# Minibinder edits against a *Paenibacillus* Mrr-domain restriction endonuclease

The surface covered by this binder is a mostly helical face of the target, rich in acidic side chains but with a greasy seam running through it. The target is the Mrr domain-containing protein of a type IV restriction endonuclease from *Paenibacillus*, possibly only one domain of it; enzymes of this type cut modified DNA. The binder is a 93-residue helical minibinder.

Every structure and every binding outcome on this page came out of a prediction model; none was measured.

Target sequence: MKETLKIGLYHRYKKEQGEDKDEGSLEFEAFVAEMMEAVRGGRTYVTRASRNYGIDIEEHTDHGLYLGLAVCADDRNPVDYGPIAVVHSQMVKRGAVGGYVATTGEFTAGAYQYADELNIELYNGDRLVELWVGSEAAEEEERTEFSPAT

Starting binder sequence: SRRIIRRALRRGIRFIKRLLKKSKNRRVRRLYRRIIRLLRSVIKMDSPEFESTAEAVHKKVLSIGFAASSVAKAGLPDGDEILAAKIERILDS

Backbone model:
């Protein structure tokens, strides 16, 4: 029996249901989740942050749970430690092995210092582009190694 | 490699097209078409500046995606005008 959750936790598989409630707001988070899934493997689920204690992305891997959060910001308003504290508190509560915060802008020096000891990766704009390109490379390697596409 | 970067740029086009399909505002739609044209032109580049140009355009796509998500979540009555202004600044930067 397939135990597919058809509500917010499996939103990437239920876009038609989520489109009525999550009109466009999750397209970017799903894009980031797809990149992470391609690079780390495992299975990712996009959730509404308001219904998941601030978490946008849950990533389940053979090495454990990762928790992710995407923050809209620009270069004039760098991300401080607040979103990182949200990820950290949920990692502790759920026993996650790691976490990340992604933004198209930048983080403050304080944010980098805060995250350094917490096993939380910070993806600024440059690193996010590197993740994006890397996800394409990882998908190509997977296809050419054991891919049924041949 | 440049082949992988071009694949990423093509995925960026598909992503913006999804945003375009959901948009009803003509100014926002025109700006989405503008970034799609930019992506297509960068895919065709064969110059030493390709990688840095692709990186800059990838950042613009991500910033546009973030802006669209942020405006949609805010639900403001003038959201489309706000989004169009944000996209214009991103494309002009």
């Amino acid at each position: 029996m397939k135990e597919t959750l058809k509500i917010g936790l499996y939103h990437r598989y239920k876009k038609e249901q989520g489109e009525d409630k999550d009109e466009g707001s999750l397209e970017f988070e799903a894009f980031v989740a797809e990149m992470m899934e391609a690079v780390r493997g495992g299975r990712t689920y996009v959730t509404r942050a308001s219904r998941n204690y601030g978490i946008d992305i849950e990533e389940h891997t053979d090495h454990g749970l990762y928790l992710g959060l995407a923050v809209c910001a620009d270069d004039r308003n760098p991300v401080d430690y607040g979103p990182i504290a949200v990820v950290h508190s949920q990692m502790v509560k759920r026993g996650a092995v790691g976490g990340y915060v992604a933004t198209t802008g930048e983080f403050t020096a304080g944010a980098y210092q805060y995250a350094d000891e917490l096993n939380i990766e910070l993806y600024n704009g440059d690193r996010l582009v590197e993740l994006w390109v890397g996800s394409e490379a990882a998908e190509e390697e997977e296809r050419t190694e054991f891919s049924p596409a041949t | 490699s440049r082949r992988i970067i071009r694949r990423a740029l093509r995925r960026g086009i598909r992503f913006i097209k999804r945003l375009l399909k959901k948009s009803k505002n003509r100014r926002v739609r025109r700006l989405y078409r503008r970034i799609i044209r930019l992506l297509r032109s960068v895919i065709k580049m064969d110059s030493p500046e390709f990688e840095s140009t692709a990186e800059a355009v990838h950042k613009k796509v991500l910033s546009i995606g973030f802006a669209a998500s942020s405006v949609a979540k805010a639900g403001l009555p003038d959201g489309d005008e706000i989004l169009a202004a944000k996209i214009e600044r991103i494309l002009d930067s």

On the target, two helical stretches dominate the site: residues 23 to 35 and residues 125 to 140. Phe28, Phe31, Leu128, Val129, Trp132 and Val133 form the greasy seam, while Glu23, Glu27, Glu29, Glu34, Glu136, Glu139 and Glu140 supply negative charge around it. A strand and loop edge at Val71, Cys72 and Ala102 to Thr104 completes the site.

The starting binder met this surface with two helices. Its first helix set a row of arginines against the target's glutamates, with Ile4, Ala8 and Phe15 packed between them. Its third helix laid His58, Val61, Leu62 and Phe66 along the seam. Below, "the parent sequence" means the best design so far, and each trial was built on it.

## Trial 1: E55Y and K59M

The variant carrying E55Y and K59M was built from the parent sequence, here the starting binder, and was predicted to be the stronger binder toward the target. Both edits were carried forward.

The two positions lie one turn apart on the binder's third helix, near the target's Asp126. Binder Glu55 had placed a negative charge close to that aspartate; Tyr55 instead hydrogen-bonded to it and packed on target Val129. Binder Lys59 gave up a salt bridge with Asp126, and Met59 packed on the target's Thr104, Gly125 and Val129. Binder Ser69 also lost its contacts with target Ser25. Removing the clash of like charges probably helped, but the edits came together and their shares cannot be separated.

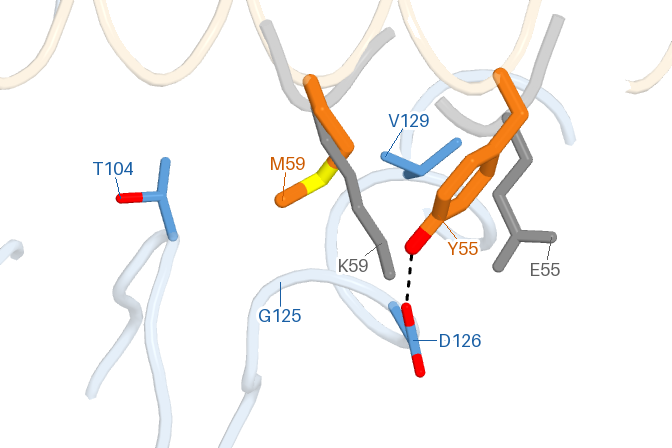
Close-up of E55Y and K59M, with the old side chains in gray, the new ones in orange, and target residues Thr104, Gly125, Asp126 and Val129 in blue. Each close-up shows one of several predicted models, with close polar atoms joined by dashes; a bond that most other predictions lack is treated as absent in the text.

## Trial 2: E51R and F66Q

Under the variant with E51R and F66Q, interaction with the target was predicted to be strongly disfavoured. The parent sequence stayed as it was.

Both residues belong to the binder's third helix. Glu51 had no steady contact with the target, whereas Phe66 filled a pocket lined by the target's Phe28, Ala70, Val71, Cys72, Ala102, Thr103, Thr104 and Leu128. With both edits in place, the model found no placement of the binder it could trust, so there are no new contacts to read. The pair gives no way to tell which edit did the damage.

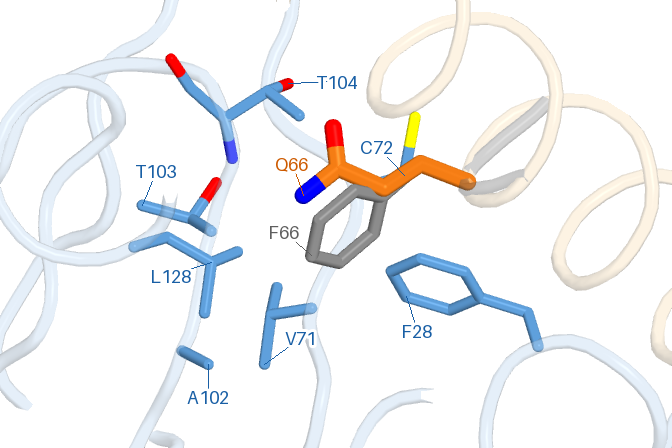
Close-up of F66Q, with the variant laid onto the earlier design's pose beside target residues Phe28, Val71, Cys72, Ala102, Thr103, Thr104 and Leu128.

## Trial 3: R7E and F66L

Entry: R7E with F66L, binder against the target, a large predicted regression from the parent sequence. Neither edit was kept.

Arg7, on the binder's first helix, had formed salt bridges with target Glu136 and Glu140, though it also sat close to the target's Arg143. Phe66 occupied the pocket described in trial 2. R7E put a negative charge where the target is already acidic, and F66L replaced an aromatic ring with a smaller side chain. Repulsion at position 7 is a reasonable suspicion, but the variant had no dependable pose and the two edits were not separated.

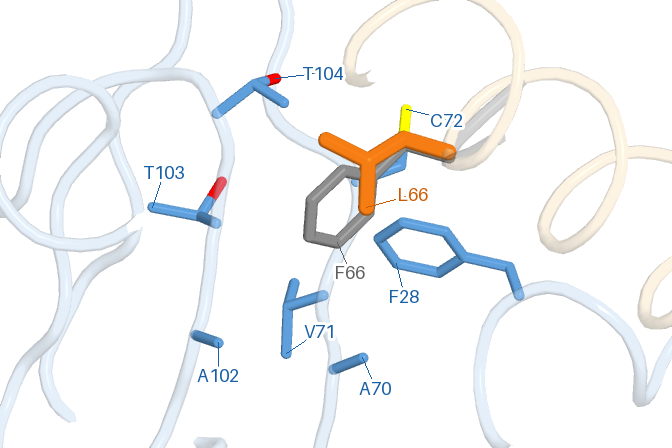
Close-up of F66L, with the variant laid onto the earlier design's pose beside target residues Phe28, Ala70, Val71, Cys72, Ala102, Thr103 and Thr104.

## Trial 4: I4V and F66M

Entry note: the variant of this binder with I4V and F66M was predicted to bind the target far less tightly than the parent sequence, which therefore remained in place.

Ile4, near the start of the binder's first helix, had packed on the target's Glu136, Ala137 and Glu140. I4V trims that side chain only slightly. F66M exchanged the ring in the third-helix pocket for a flexible, unbranched chain. The prediction lost its hold on where the binder sits, and this trial alone could not say which edit was responsible.

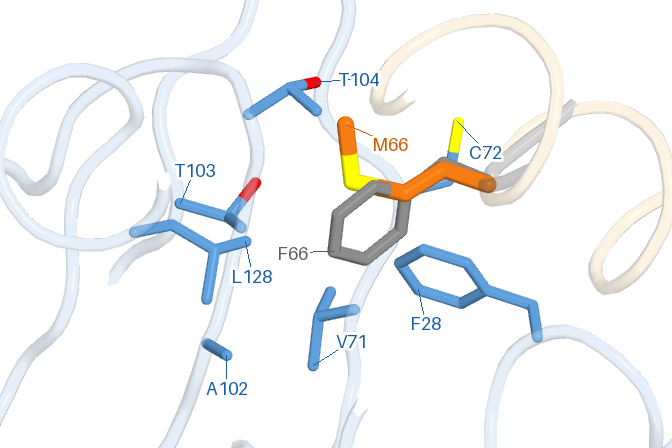
Close-up of F66M, with the variant laid onto the earlier design's pose beside target residues Phe28, Val71, Cys72, Ala102, Thr103, Thr104 and Leu128.

## Trial 5: R11W

With the binder edited by R11W, it was expected to bind the target far less strongly. The edit was dropped.

Arg11 sits in the middle of the binder's first helix. In the parent sequence it packed on target Phe31 and formed salt bridges with target Glu136 and Glu139. Tryptophan could still offer a broad surface to Phe31, but it has no positive charge to answer the glutamates, which is the likely reason for the loss. No reliable pose emerged to show where Trp11 would go.

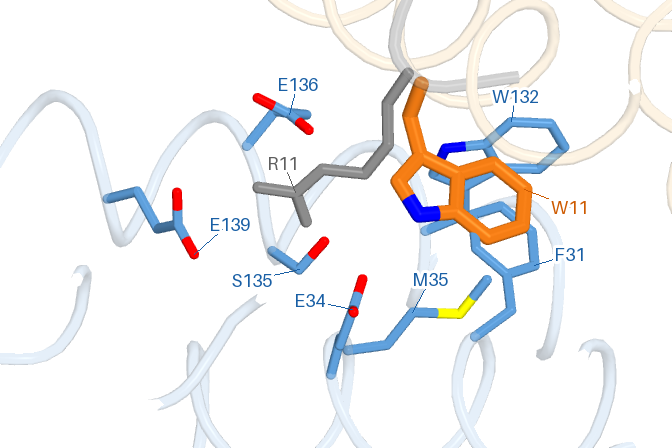
Close-up of R11W, with the variant laid onto the earlier design's pose beside target residues Phe31, Glu34, Met35, Trp132, Ser135, Glu136 and Glu139.

## Trial 6: F66M

The F66M variant was built from the parent sequence and was predicted to be much the weaker binder toward the target. The parent sequence was unchanged.

This was the same third-helix edit as in trial 4, now without I4V. Phe66 had touched eight target residues, from Phe28 across the strand edge to Leu128. Methionine is also hydrophobic, so greasiness alone did not satisfy this pocket; the loss of the aromatic ring may matter. Again the binder could not be placed with confidence. F66M was enough by itself to bring a large predicted loss, which leaves the effect of I4V in trial 4 unknown.

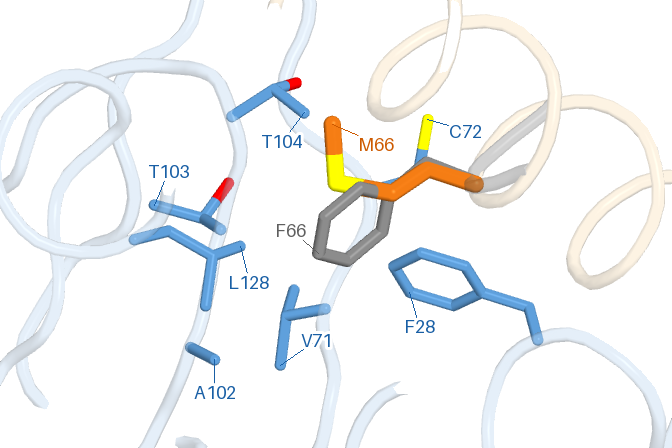
Close-up of F66M alone, with the variant laid onto the earlier design's pose beside target residues Phe28, Val71, Cys72, Ala102, Thr103, Thr104 and Leu128.

## Trial 7: R11H

Under the R11H variant, interaction with the target was predicted to be strongly disfavoured, and the edit was not kept.

The site is the one from trial 5, where binder Arg11 paired with the target's Glu136 and Glu139 and lay against Phe31. Histidine is shorter than arginine and mostly uncharged at neutral pH, so it is a poor substitute for a side chain working by charge. That inference fits the tryptophan result too. Here as well, the model offered no settled pose.

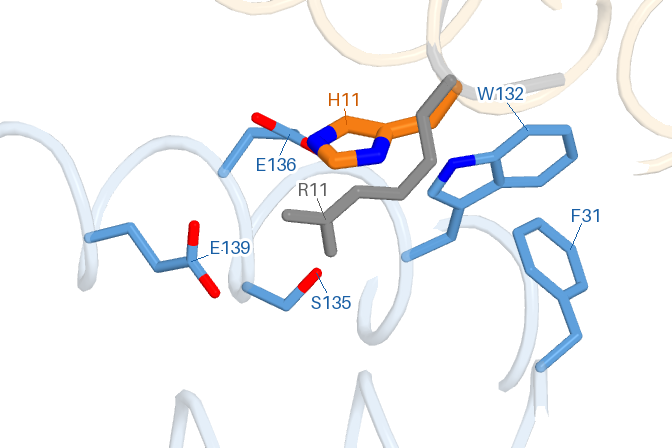
Close-up of R11H, with the variant laid onto the earlier design's pose beside target residues Phe31, Trp132, Ser135, Glu136 and Glu139.

## Trial 8: A72Q

Entry: A72Q, binder against the target, a large predicted regression from the parent sequence. Alanine stayed at position 72.

Ala72 lies toward the end of the binder's third helix and packed on target Ser25. Gln72 kept that contact, but the whole binder shifted. Along with the shift, binder Leu62 lost its packing on target Phe28, and binder Ser70 lost its packing on target Cys72. The likeliest reading is that the longer side chain did not fit the space alanine had occupied, though these few lost contacts only partly explain so large a drop.

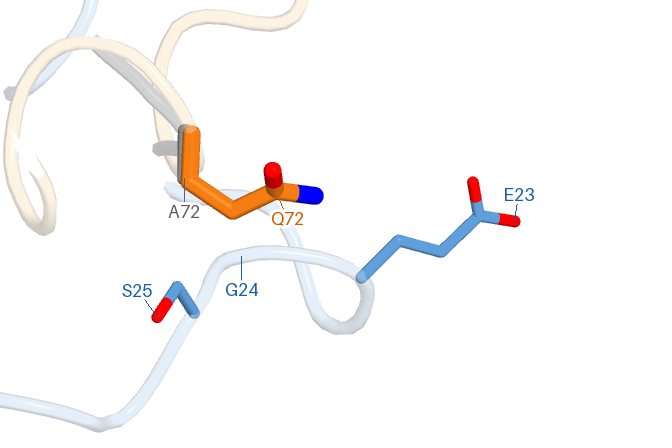
Close-up of A72Q, with the old binder laid onto the new pose beside target residues Glu23, Gly24 and Ser25.

## Trial 9: H58M

Entry note: the H58M variant of this binder was predicted to bind the target more tightly than the parent sequence. Met58 was carried forward, joining Tyr55 and Met59.

Position 58 is on the binder's third helix, facing the greasy seam. His58 had packed on the target's Val129, Trp132 and Val133, and Met58 packed on the same three. What changed was the character of the side chain: methionine is nonpolar, which probably suits these neighbours better than a polar ring. Nearby, binder Tyr55 gained packing on target Val133 but lost its hydrogen bond to Asp126, and binder Leu62 gained packing on target Phe31.

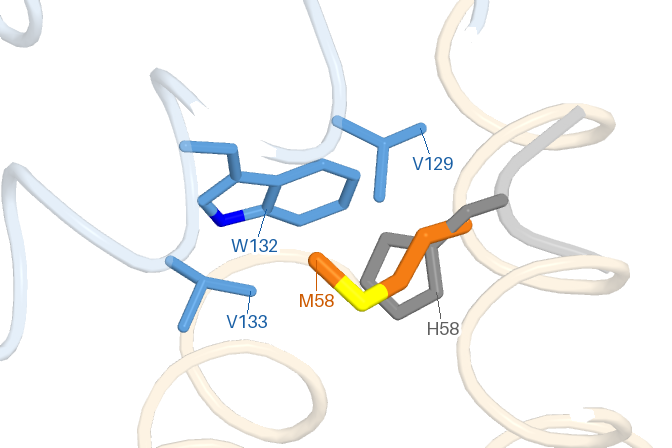
Close-up of H58M beside target residues Val129, Trp132 and Val133.

## Trial 10: I4T and R7A

With the binder edited by I4T and R7A, it was expected to bind the target about as strongly as before. The parent sequence was kept.

Both positions are on the binder's first helix, by the end of the target's long acidic helix. Thr4 still packed on target Glu136 and Ala137, and exchanged packing on Glu140 for a hydrogen bond to it. Ala7 kept only packing on Glu136, losing arginine's salt bridges with Glu136 and Glu140 and its hydrogen bond to the backbone of Glu136. Binder Arg3 lost its salt bridge with Glu140 as well. Ala7 also removed a positive charge from beside the target's Arg143, which may have offset part of the cost.

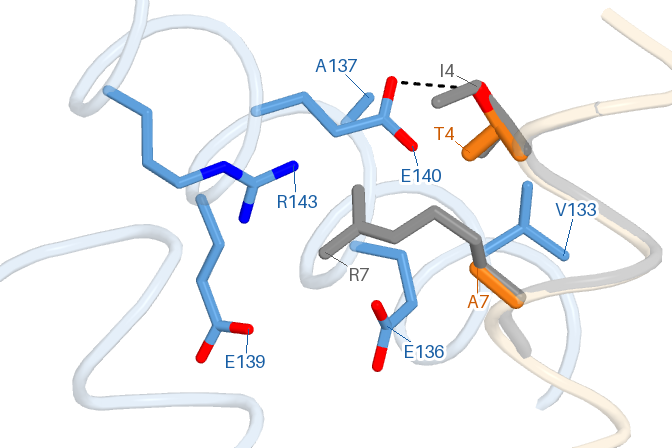
Close-up of I4T and R7A beside target residues Val133, Glu136, Ala137, Glu139, Glu140 and Arg143.

## Trial 11: F15W

The F15W variant was built from the parent sequence and was predicted to be neither stronger nor weaker toward the target. Phe15 was retained.

Phe15, on the binder's first helix, packed on the target's Glu27, Phe28 and Phe31. Trp15 kept both phenylalanines and hydrogen-bonded to Glu27. One large aromatic side chain apparently stood in for another. Small gains and losses elsewhere, including less packing by binder Phe66 on target Ala102 and Thr103, left no clear net effect.

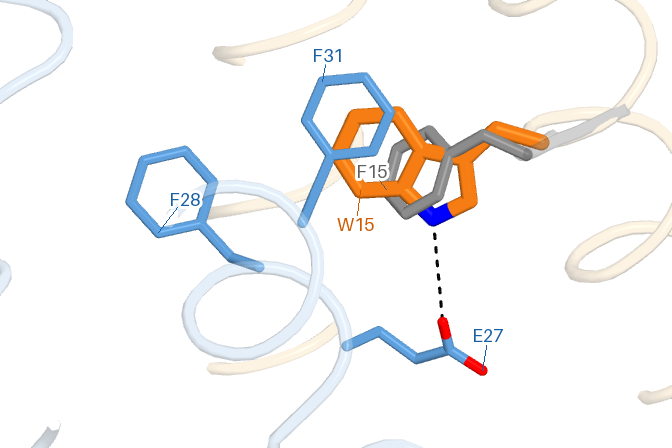
Close-up of F15W beside target residues Glu27, Phe28 and Phe31.

## Trial 12: R7N

Under the R7N variant, interaction with the target was predicted to be essentially unaffected, so Arg7 stayed.

This trial changed position 7 without touching Ile4. Asn7 still packed on target Glu136, but the salt bridges with Glu136 and Glu140 were gone, as was the hydrogen bond to the backbone of Glu136. Binder Ile4 lost its contact with Glu140, while binder Ala8 gained one with Glu136. As with alanine, relief from the target's Arg143 may have balanced the lost attraction.

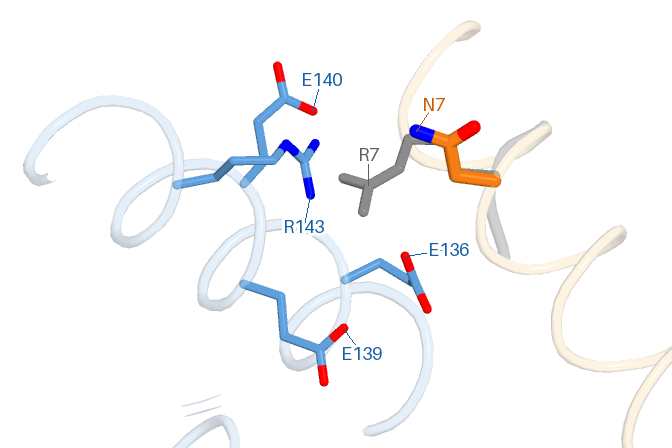
Close-up of R7N beside target residues Glu136, Glu139, Glu140 and Arg143.

## Trial 13: L76E

Entry: L76E, binder against the target, no predicted change from the parent sequence. The edit was not carried forward.

Leu76 sits in a loop after the binder's third helix and made no steady contact with the target; nor did Glu76. A swap from greasy to charged had little to act on here, which fits the flat result.

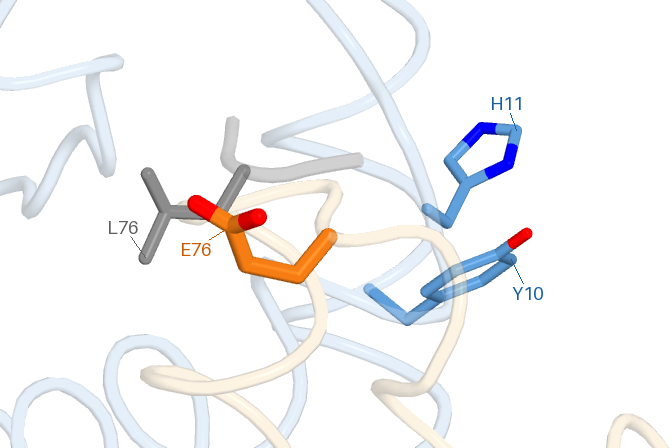
Close-up of L76E, with target residues Tyr10 and His11 drawn.

## Trial 14: Y55F

Entry note: the Y55F variant of this binder was predicted to bind the target far less tightly than the parent sequence. Tyr55 was kept.

On the binder's third helix, Tyr55 packed on the target's Val129 and Val133. Phenylalanine differs only in lacking the hydroxyl group, yet the model could no longer place the binder reliably. The hydroxyl seems to matter, but the contacts do not show why: Tyr55 had no hydrogen bond to the target in this parent sequence.

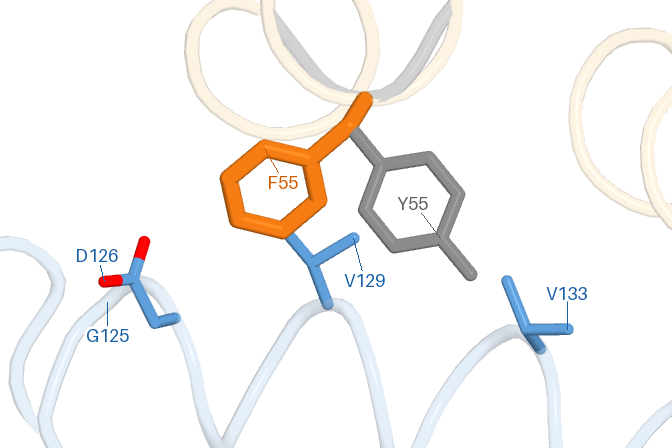
Close-up of Y55F, with the variant laid onto the earlier design's pose beside target residues Gly125, Asp126, Val129 and Val133.

## Trial 15: F66Q

With the binder edited by F66Q alone, it was expected to bind the target more strongly, and Gln66 was carried forward.

Phe66 had packed widely across the third-helix pocket. Gln66 kept packing only on the target's Phe28 and Thr104, but it hydrogen-bonded to the backbones of Val71 and Thr104 and to the Thr104 side chain. A polar side chain probably suits this exposed strand and loop edge. The same edit had accompanied a large loss in trial 2, but E51R was present then and Met58 was not; either difference could account for the contrast.

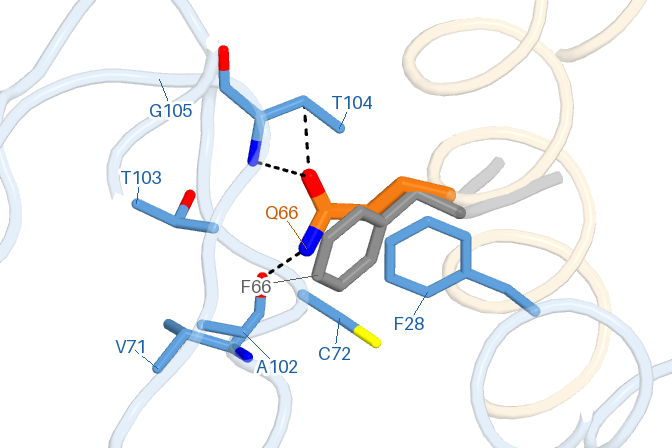
Close-up of F66Q beside target residues Phe28, Val71, Cys72, Ala102, Thr103, Thr104 and Gly105.

## The final design

The best design overall carried E55Y, H58M, K59M and F66Q, and was predicted to bind far better than the starting binder.

Final binder sequence: SRRIIRRALRRGIRFIKRLLKKSKNRRVRRLYRRIIRLLRSVIKMDSPEFESTAYAVMMKVLSIGQAASSVAKAGLPDGDEILAAKIERILDS

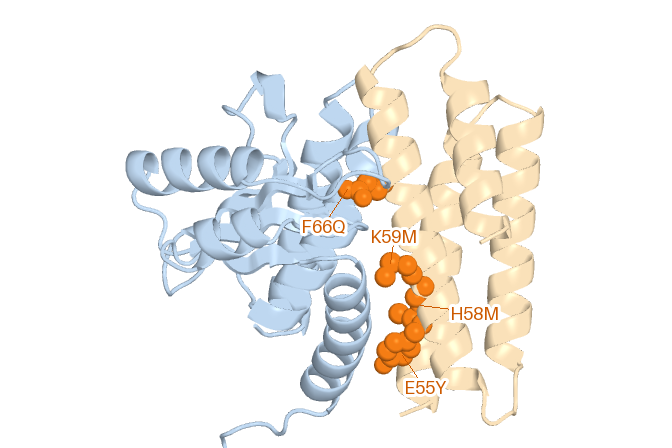
The whole final complex, with the target in pale blue, the binder in pale orange, and the side chains that differ from the start as orange spheres.

## What this target wants from a binder

The predictions favor a binder that lays one positively charged helix along the target's glutamates and a second, mostly nonpolar helix along its greasy seam.

On the first helix, position 11 calls for arginine: both uncharged or weakly charged replacements brought large predicted losses. Position 7 is more forgiving, since asparagine was neutral alone and alanine was neutral alongside I4T. Glutamate there remains doubtful, having been tried only with F66L. Position 15 wants a large aromatic, and either phenylalanine or tryptophan serves.

On the third helix, position 58 favors nonpolar methionine against Val129, Trp132 and Val133. Position 55 favors tyrosine, and removing its hydroxyl is best avoided even though the reason is unclear. Met59 belongs to a helpful pair, but its own share is unknown. Position 72 should stay small. Position 66 favors glutamine in the final setting; phenylalanine was workable, methionine was poor, and leucine was never tested alone.

Several other modelled contacts, including binder Leu62 in the seam and binder Lys22 and Lys73 near target glutamates, were never varied, so their importance is still an inference. Loop position 76 appears free to change, at least between leucine and glutamate.